The target is an RNA polymerase sigma-70 factor from Cytophagales, possibly a single domain of it.

Target sequence: MLPEKAHIQSGMSYQERNEVETQLLMLRKTDETKFIELLFKQYYSPLCRTVNRMVNDTDAAEDLVQDVFMKMWNNRQTLEINFSFKSYLYRSAINAALNHLEKNKKNVALEDSNFIEPTSSEADEQLHYSEVQQRVQEATDALPPACKTIFVLSRHENMSYKEIAEALQISPKTVENQMGKALKHFREYLNVYIKHLFSIIL

Starting nanobody, numbered sequentially along the chain: QVQLVESGGALVQPGGSLRLSCAASGFTGRINSMRWYRQAPGKEREWVAGMNILLEIISYEDSVKGRFTISRDDARNTVYLQMNSLKPEDTAVYYCNVYSGQDYWGQGTQVTVSS

A model of the two together, with the target as the first chain:
Amino acid sequence: MLPEKAHIQSGMSYQERNEVETQLLMLRKTDETKFIELLFKQYYSPLCRTVNRMVNDTDAAEDLVQDVFMKMWNNRQTLEINFSFKSYLYRSAINAALNHLEKNKKNVALEDSNFIEPTSSEADEQLHYSEVQQRVQEATDALPPACKTIFVLSRHENMSYKEIAEALQISPKTVENQMGKALKHFREYLNVYIKHLFSIIL
Amino acid sequence: QVQLVESGGALVQPGGSLRLSCAASGFTGRINSMRWYRQAPGKEREWVAGMNILLEIISYEDSVKGRFTISRDDARNTVYLQMNSLKPEDTAVYYCNVYSGQDYWGQGTQVTVSS
Repeated sequence: MLPEKAHIQSGMSYQERNEVETQLLMLRKTDETKFIELLFKQYYSPLCRTVNRMVNDTDAAEDLVQDVFMKMWNNRQTLEINFSFKSYLYRSAINAALNHLEKNKKNVALEDSNFIEPTSSEADEQLHYSEVQQRVQEATDALPPACKTIFVLSRHENMSYKEIAEALQISPKTVENQMGKALKHFREYLNVYIKHLFSIIL
Repeated sequence: QVQLVESGGALVQPGGSLRLSCAASGFTGRINSMRWYRQAPGKEREWVAGMNILLEIISYEDSVKGRFTISRDDARNTVYLQMNSLKPEDTAVYYCNVYSGQDYWGQGTQVTVSS
């Protein structure tokens, strides 16, 4: 049972992340062009994946993340970094995604068709896998809005509960409590598939 | 010009109440969150209470939960901190923070709880 450690960072060790942050601090002072290039190289793709999990629209996610980097470049002389460049970027991107979702809620349109058809010769196996994914999505959609947002963000390999709390500007204890509610919700609604679900999601 | 103006800090006896205000003006973007921090002499600044506007989440630090209430006047972009049952350990400078694309900080208001 690992609810508090369900979001374990992967892809980079603690030492590697500290080295990138140290390099960014140095480049910010010595070579602004290389500074923004390293930021983009390190964080553009992970940020797009994070934002897309929130907005479920790849083109919108890319536009939002590109705007975050544009604003960071334009404000580079006055930028205040409180914890890390990673935390700053995730906070900016997540809040841009929240603003986008609120705007789209007011401007409802029928352009957002979510129709996806399997086209492979393995349709029977893909259909069973699709049913599991469909049940996971239904359970996720049934979560209260705050709980849903926190659960979606915690599925990212690059975000700890502390990082989510910083991005949403709430307490880490509140993030932990909301994740506990989400996991309890999944146990109640996906009981037969709970262990299989964790092996697929993790 | 972005401005955060805090008010309401005062000297009060233990068990008393205060209401702090933070008036936010000059913001051109959406306000995502509004928060209160405090810093006692010789200590690090600590988070007290916060509000995520779009998710409608309100959070409190454990030591103030049940005694402090954060609220907001949407029409005036003002956040309040109602502080009840004040204790000497609540003595600090209280800071307002607003996130709107970046963090903005007020200058602080002094709260002193002493007999």

Every structure and outcome here is a computed prediction, and none has been confirmed by experiment.

The first candidate changes Asn32 to Ser in the binder's CDR1, and weaker binding to the target is computed. Asn32 packs against the target's helical Asn95 and hydrogen bonds to both Asn95 and Asn99. Serine only grazes Asn95, and the neighboring binder residue Ser33 stops packing against target Gln169. The shorter side chain probably cannot bridge the asparagines as the amide does. The starting design remains the parent, the best design so far, on which each candidate is built.

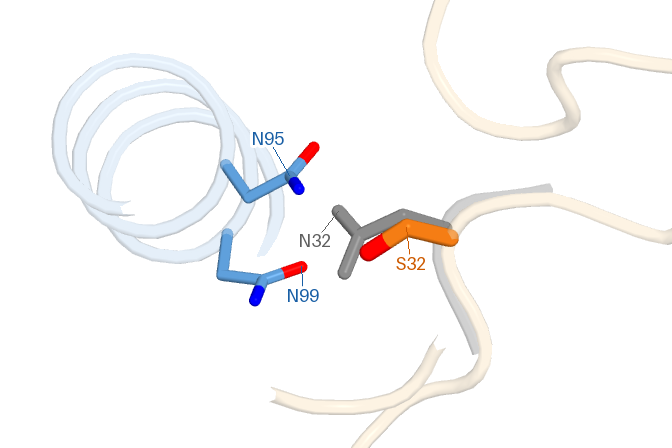
Asn32 to Ser beside target Asn95 and Asn99, with the old side chain in gray, the new one in orange and target residues in blue. Only one of the repeated predictions is pictured each time, with dashes for its possible hydrogen bonds; the text follows the consensus of the predictions, so the two can differ.

The next candidate combines Asn32 to Gln and Ser33 to Asn in CDR1 with Ser59 to Tyr in CDR2. Its predicted grip on the target loosens sharply. In the parent, all three positions make hydrogen bonds: Asn32 to target Asn95 and Asn99, Ser33 to Gln169, and Ser59 to Thr174. The candidate has no reliable bound arrangement, so its contacts cannot be read. Each substitution enlarges a side chain that already reaches its partner, which may cause crowding, but none can be singled out. The parent is kept.

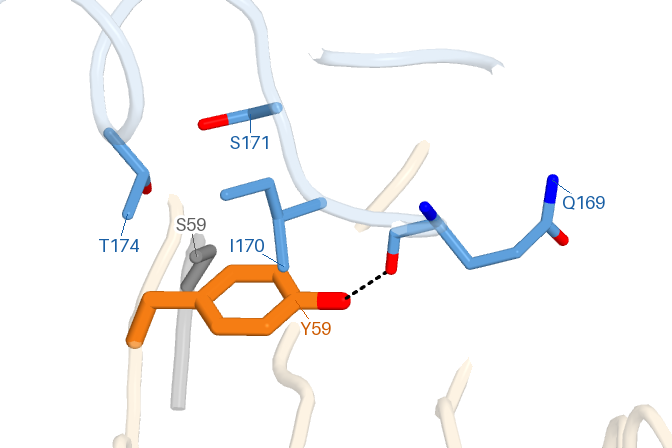
Ser59 to Tyr, with target Gln169, Ile170, Ser171 and Thr174.

With Ser59 changed to Arg alone, binding is expected to fall far below that of the parent. Again the complex cannot be modelled with confidence. The serine hydroxyl bonds to target Thr174, at the start of a helix, and a long, charged side chain may not fit where so short a group suffices. That reading is compatible with the earlier tyrosine result, though no contacts confirm it. Ser59 stays.

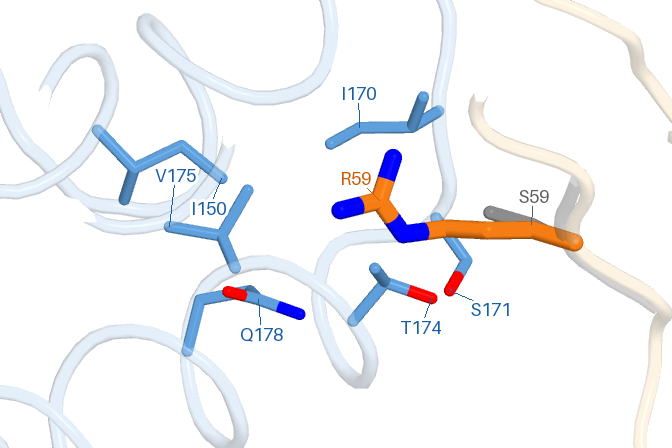
Ser59 to Arg, laid onto the parent's pose, with target Ile150, Ile170, Ser171, Thr174, Val175 and Gln178.

Taking the parent as the baseline, Leu54 to Asn in CDR2 raises predicted affinity. Leucine packs against Leu98, Asn99 and Glu102 on a target helix but can offer the polar ones no hydrogen bond. Asparagine, similar in size, keeps the packing on Leu98 and bonds to both Asn99 and Glu102. Elsewhere, the binder's Asp103 gains a hydrogen bond to target Gln169. The likely lesson is that this partly polar patch suits an amide better than a purely hydrophobic side chain. This candidate becomes the parent.

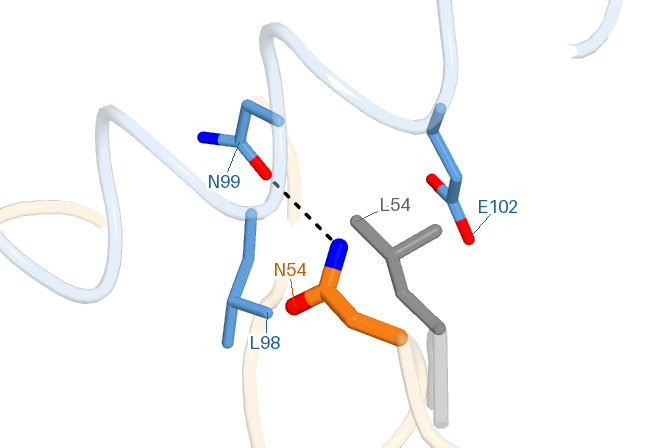
Leu54 to Asn, with target Leu98, Asn99 and Glu102.

The binder is next altered by Asp103 to Glu in CDR3, and its modelled grip stays about as it was. Aspartate forms a salt bridge with target Arg91 and a hydrogen bond to Gln169. Glutamate keeps the salt bridge and gives up the hydrogen bond, while the binder's Asn54 adds packing on target Glu102. Either acid can apparently serve Arg91, and the extra length brings no clear benefit here. The substitution is not carried forward.

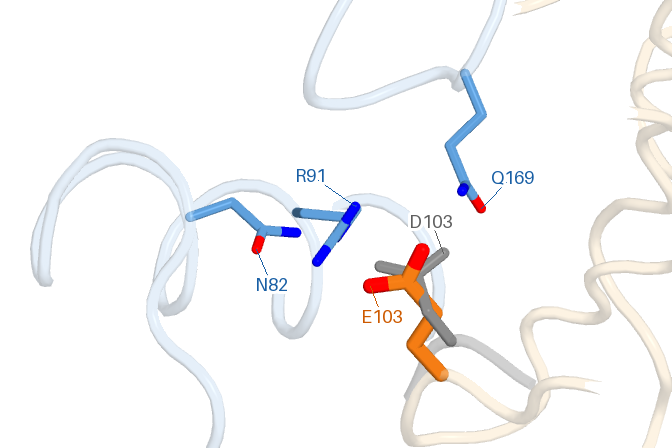
Asp103 to Glu, with target Asn82, Arg91 and Gln169.

Another candidate joins Arg35 to Ser in CDR1 with Gln102 to Arg and Asp103 to Glu in CDR3, and the computed result is tighter binding. Arg35 packs on target Gln169 but holds its positive charge close to the target's Arg91. Serine removes that pairing of like charges and hydrogen bonds to Gln169. Gln102 has no consistent partner, and Arg102 only brushes target Thr78. Glu103 keeps the salt bridge to Arg91 and bonds to Asn82 in place of Gln169.

The binder's framework also engages further, with Tyr37 bonding to Gln169 and Trp47 packing on Gln169 and Ile170. Meanwhile, Ser33 and Tyr99 lose contacts with Gln169, and Ser59 loses its bond to Thr174. Relief of charge repulsion is a plausible contributor, and Asp103 to Glu does little alone, but the gain can only be assigned to the set. All three substitutions pass into the new parent.

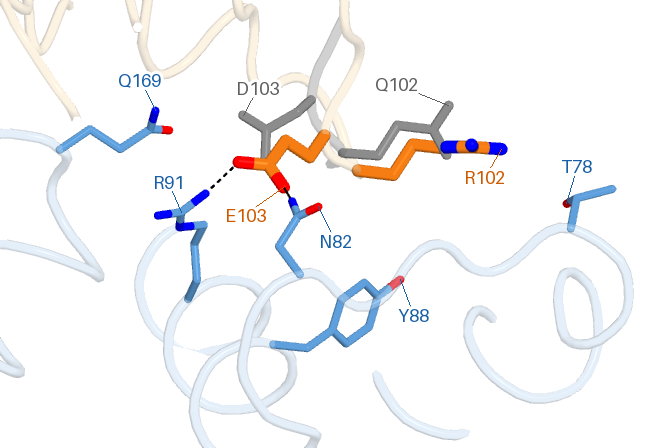
Asp103 to Glu and Gln102 to Arg, with target Thr78, Asn82, Tyr88, Arg91 and Gln169.

When Gly50 is changed to His in CDR2, the predicted grip loosens greatly. Glycine makes only glancing contact with target Gln169, whereas histidine packs on both Gln169 and Ile170. The binder's Trp47, however, loses its packing on those same loop residues, and its Arg30 loses a salt bridge to target Glu102. New contacts from binder Ser59 to Ser171 and Arg102 to Thr78 do not compensate. Having no side chain at position 50 probably lets the target loop settle against the tryptophan. Gly50 is retained.

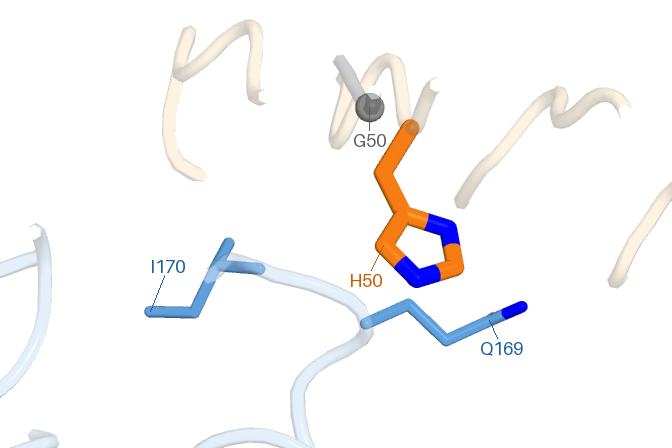
Gly50 to His, with target Gln169 and Ile170.

Once Asn52 is changed to Tyr, also in CDR2, binding is expected to drop steeply relative to the parent. Asparagine hydrogen bonds to the backbone of target Leu168. Tyrosine packs on Leu168 and bonds to Asn95 instead. Other contacts shift as well: the binder gains polar links to target Glu80, Arg91 and Ser171, while its Leu55 leaves Thr149 and its Ser33 and Asn97 lose contacts with Gln169. The ring seems to trade a well-placed backbone bond for a disturbed fit among its neighbors. The parent stands.

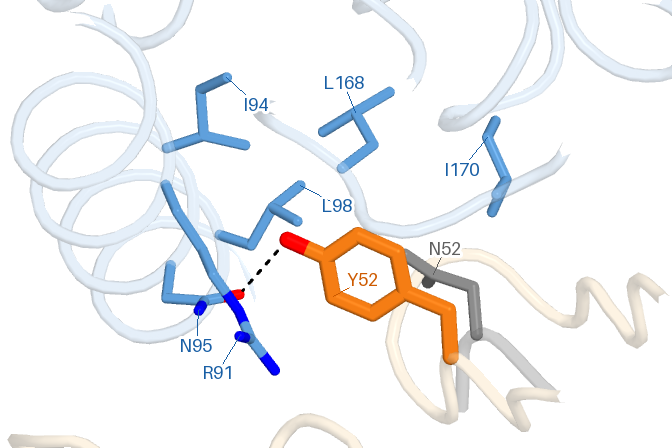
Asn52 to Tyr, with target Arg91, Ile94, Asn95, Leu98, Leu168 and Ile170.

Against the same baseline, Asn32 to Tyr greatly lowers predicted affinity. In this parent, Asn32 packs on target Asn95 and bonds to its backbone and to Asn99. Tyrosine packs on both asparagines and still bonds to Asn99, but the backbone bond goes. The binder's Arg30 and Asn54 also lose contacts with Asn99, and Ser33 stops packing on Gln169, although new contacts form with target Asn75 and Glu80. With serine apparently too short and tyrosine too bulky, asparagine looks well matched to this spot, and it stays.

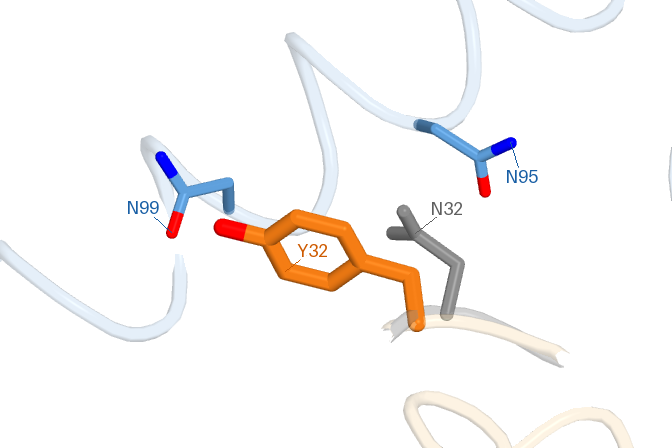
Asn32 to Tyr, with target Asn95 and Asn99.

The binder is then altered by Tyr99 to Phe in CDR3, which tightens its modelled grip. Tyrosine packs on target Arg91 and Asn95 and hydrogen bonds to Ser92. Without the hydroxyl, the ring packs along Tyr88, Arg91, Ser92 and Asn95, a broader stretch of the helix. The binder's Ser33 regains its bond to Gln169, Tyr37 packs on Phe83, and Arg45 forms a salt bridge with Glu80, while Glu103 loses its bond to Asn82. A snugly seated ring appears to be worth more here than the hydroxyl's hydrogen bond. This candidate becomes the parent.

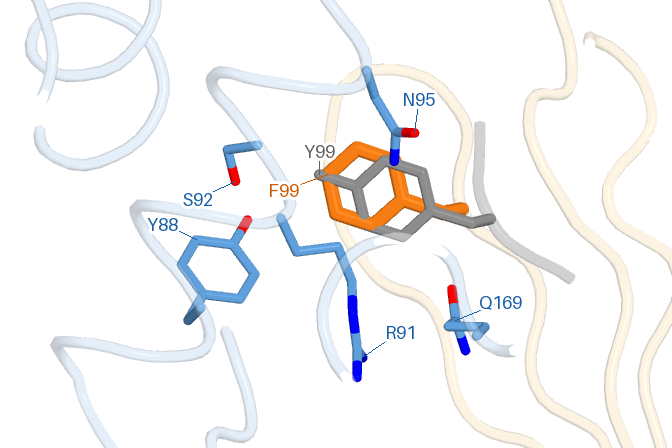
Tyr99 to Phe, with target Tyr88, Arg91, Ser92, Asn95 and Gln169.

For Ser35 to Tyr, the computation gives much weaker binding. In this parent the serine is only in light contact with target Gln169. Tyrosine packs on Gln169 and bonds to the backbone of Leu168, and the binder's Ser59 adds contacts with Ile170 and Ser171. Yet CDR1 loses the Arg30 salt bridge to target Glu102, the Asn32 bond to the Asn95 backbone and the Ser33 bond to Gln169. A large side chain here probably pushes the rest of CDR1 out of position. Ser35 is kept.

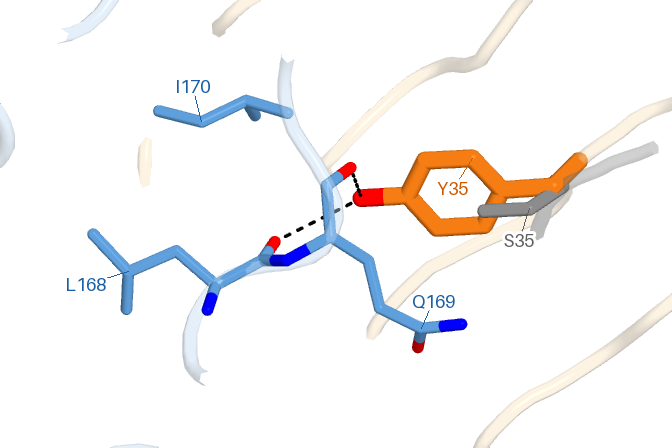
Ser35 to Tyr, with target Leu168, Gln169 and Ile170.

With Gly101 changed to Arg in CDR3, the predicted grip neither tightens nor loosens appreciably. Glycine just grazes the target's helical Lys71. Arginine packs against it, and the binder's Asn54 adds packing on target Glu102. There seems to be room for a long side chain, and placing it near another positive charge carries no evident net cost. The parent is unchanged.

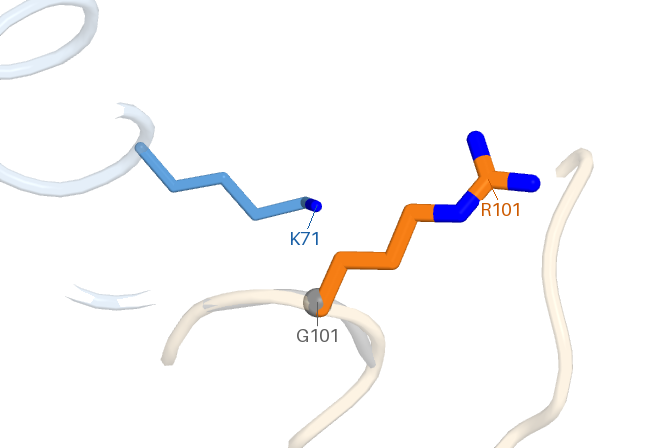
Gly101 to Arg, with target Lys71.

Once Gly50 to Gln, Ser59 to Ile and Arg102 to Lys are introduced together, binding is expected to decrease greatly. In the parent, Gly50 lies lightly against target Gln169, and Ser59 bonds to the backbone of Ser171. Arg102 now packs on Asn75 and Leu79 and bonds to both the side chain and backbone of Thr78. No dependable complex emerges for the candidate. Isoleucine lacks serine's hydroxyl, lysine lacks arginine's broad hydrogen-bonding group, and larger residues at positions 50 and 59 have already fared poorly. Any of the three could be responsible, and none is kept.

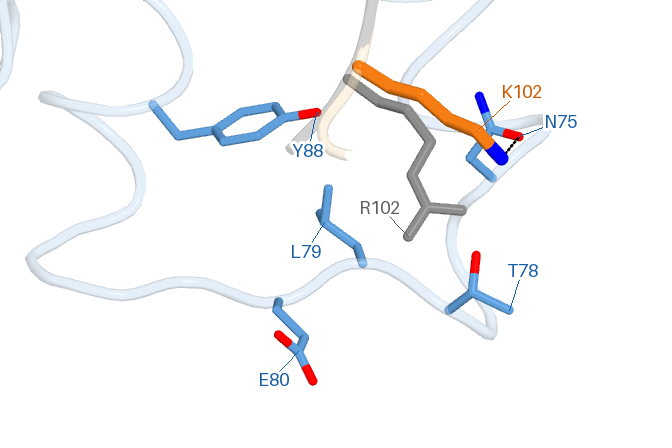
Arg102 to Lys, with target Asn75, Thr78, Leu79, Glu80 and Tyr88.

Compared with the parent, Phe99 to Trp leaves predicted affinity near baseline. Both rings pack on target Tyr88, Arg91, Ser92 and Asn95. Around them, the binder's Ser33 switches its bond from Gln169 to Arg91, Ser35 and Tyr37 gain contacts with Gln169, Asn97 loses its bond there, and Ile57 leaves Thr174. The larger ring is tolerated but covers the same residues, which may be why it adds nothing overall. Phe99 remains.

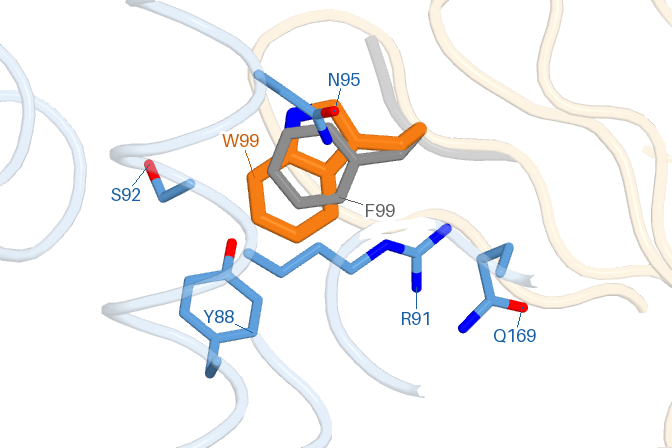
Phe99 to Trp, with target Tyr88, Arg91, Ser92, Asn95 and Gln169.

The binder is altered by Leu55 to Ile in CDR2, and its modelled grip is essentially preserved. Leucine packs into a largely hydrophobic patch formed by target Leu98, Ala146, Thr149 and Leu168. Isoleucine exchanges Leu168 for Pro145 and keeps the rest. Nearby, the binder's Ser59 gains contacts with Ile170, Ser171 and Thr174, while Ile57 loses its packing on Thr174. The patch appears to accept either branching pattern, and the parent keeps Leu55.

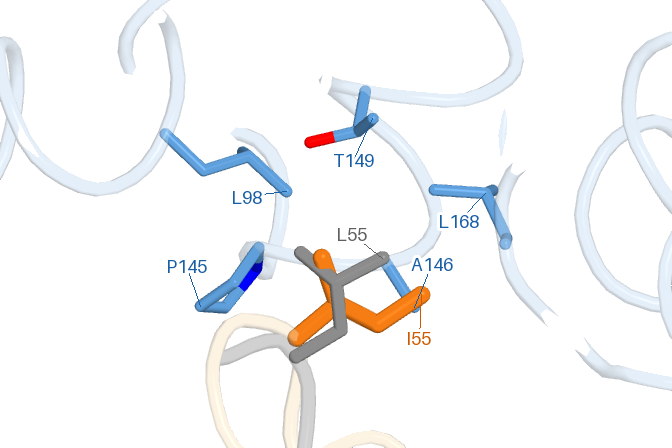
Leu55 to Ile, with target Leu98, Pro145, Ala146, Thr149 and Leu168.

For Gly101 to Glu, computed binding is about the same as the parent's. Glutamate packs on target Lys71, which glycine only skims, but forms no salt bridge with it. Since opposite charges at this position give similar results, the contact with Lys71 probably contributes little. Gly101 stays.

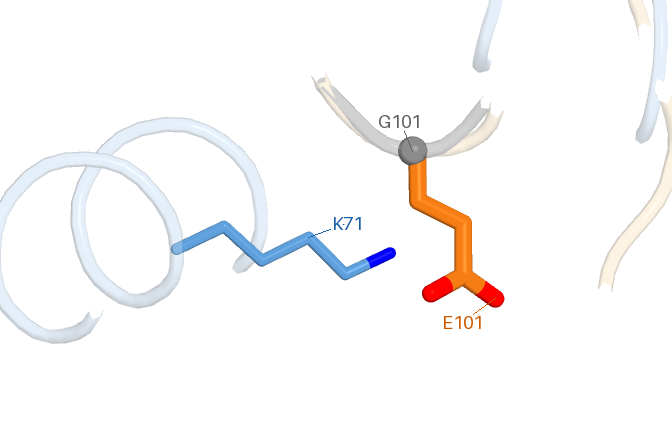
Gly101 to Glu, with target Lys71.

The best design overall carries Arg35 to Ser, Leu54 to Asn, Tyr99 to Phe, Gln102 to Arg and Asp103 to Glu. It is predicted to bind far better than the starting nanobody, and its interface is modelled with confidence.

Final sequence: QVQLVESGGALVQPGGSLRLSCAASGFTGRINSMSWYRQAPGKEREWVAGMNINLEIISYEDSVKGRFTISRDDARNTVYLQMNSLKPEDTAVYYCNVFSGREYWGQGTQVTVSS

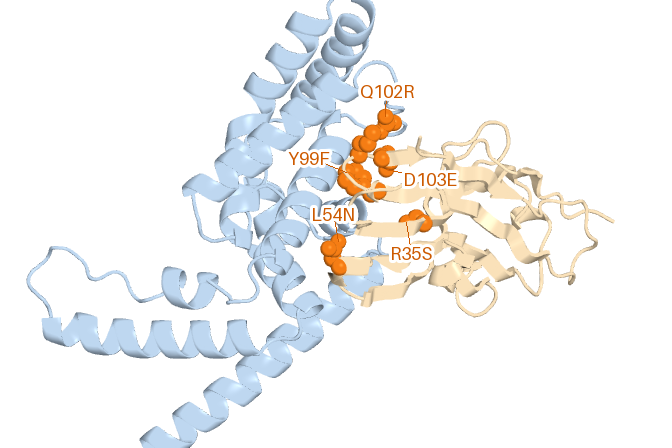
The whole final complex, with the target in pale blue, the binder in pale orange and the side chains that differ from the start as orange spheres.

Along the target helix from Tyr88 to Glu102, the predictions favor a binder that matches each patch in turn. That means Phe or Trp at binder position 99, an acid at 103 for target Arg91, and asparagines at 32 and 54 for the polar groups of Asn95, Asn99 and Glu102. The binder's Arg30 adds a salt bridge to Glu102, and Leu or Ile at 55 fills the hydrophobic patch around target Leu98 and Ala146.

Around target Leu168 to Ser171, the predictions favor compact binder residues: Ser33, Ser35, Gly50, Asn52 and Ser59. These supply close hydrogen bonds or appear to leave room for Tyr37, Trp47, Ile57 and Asn97 to meet the same loop. The target loop from Thr78 to Phe83 is held by the binder's Arg102 and framework residues Tyr37, Arg45 and Trp105, though none of these is tested alone. Position 101 tolerates either charge without gain.

The predictions argue against bulky side chains at binder positions 32, 35, 50, 52 and 59, against shortening Asn32 and, less certainly, against a positive charge beside target Arg91. A side chain that gains contacts of its own can still lower predicted affinity when its neighbors lose theirs.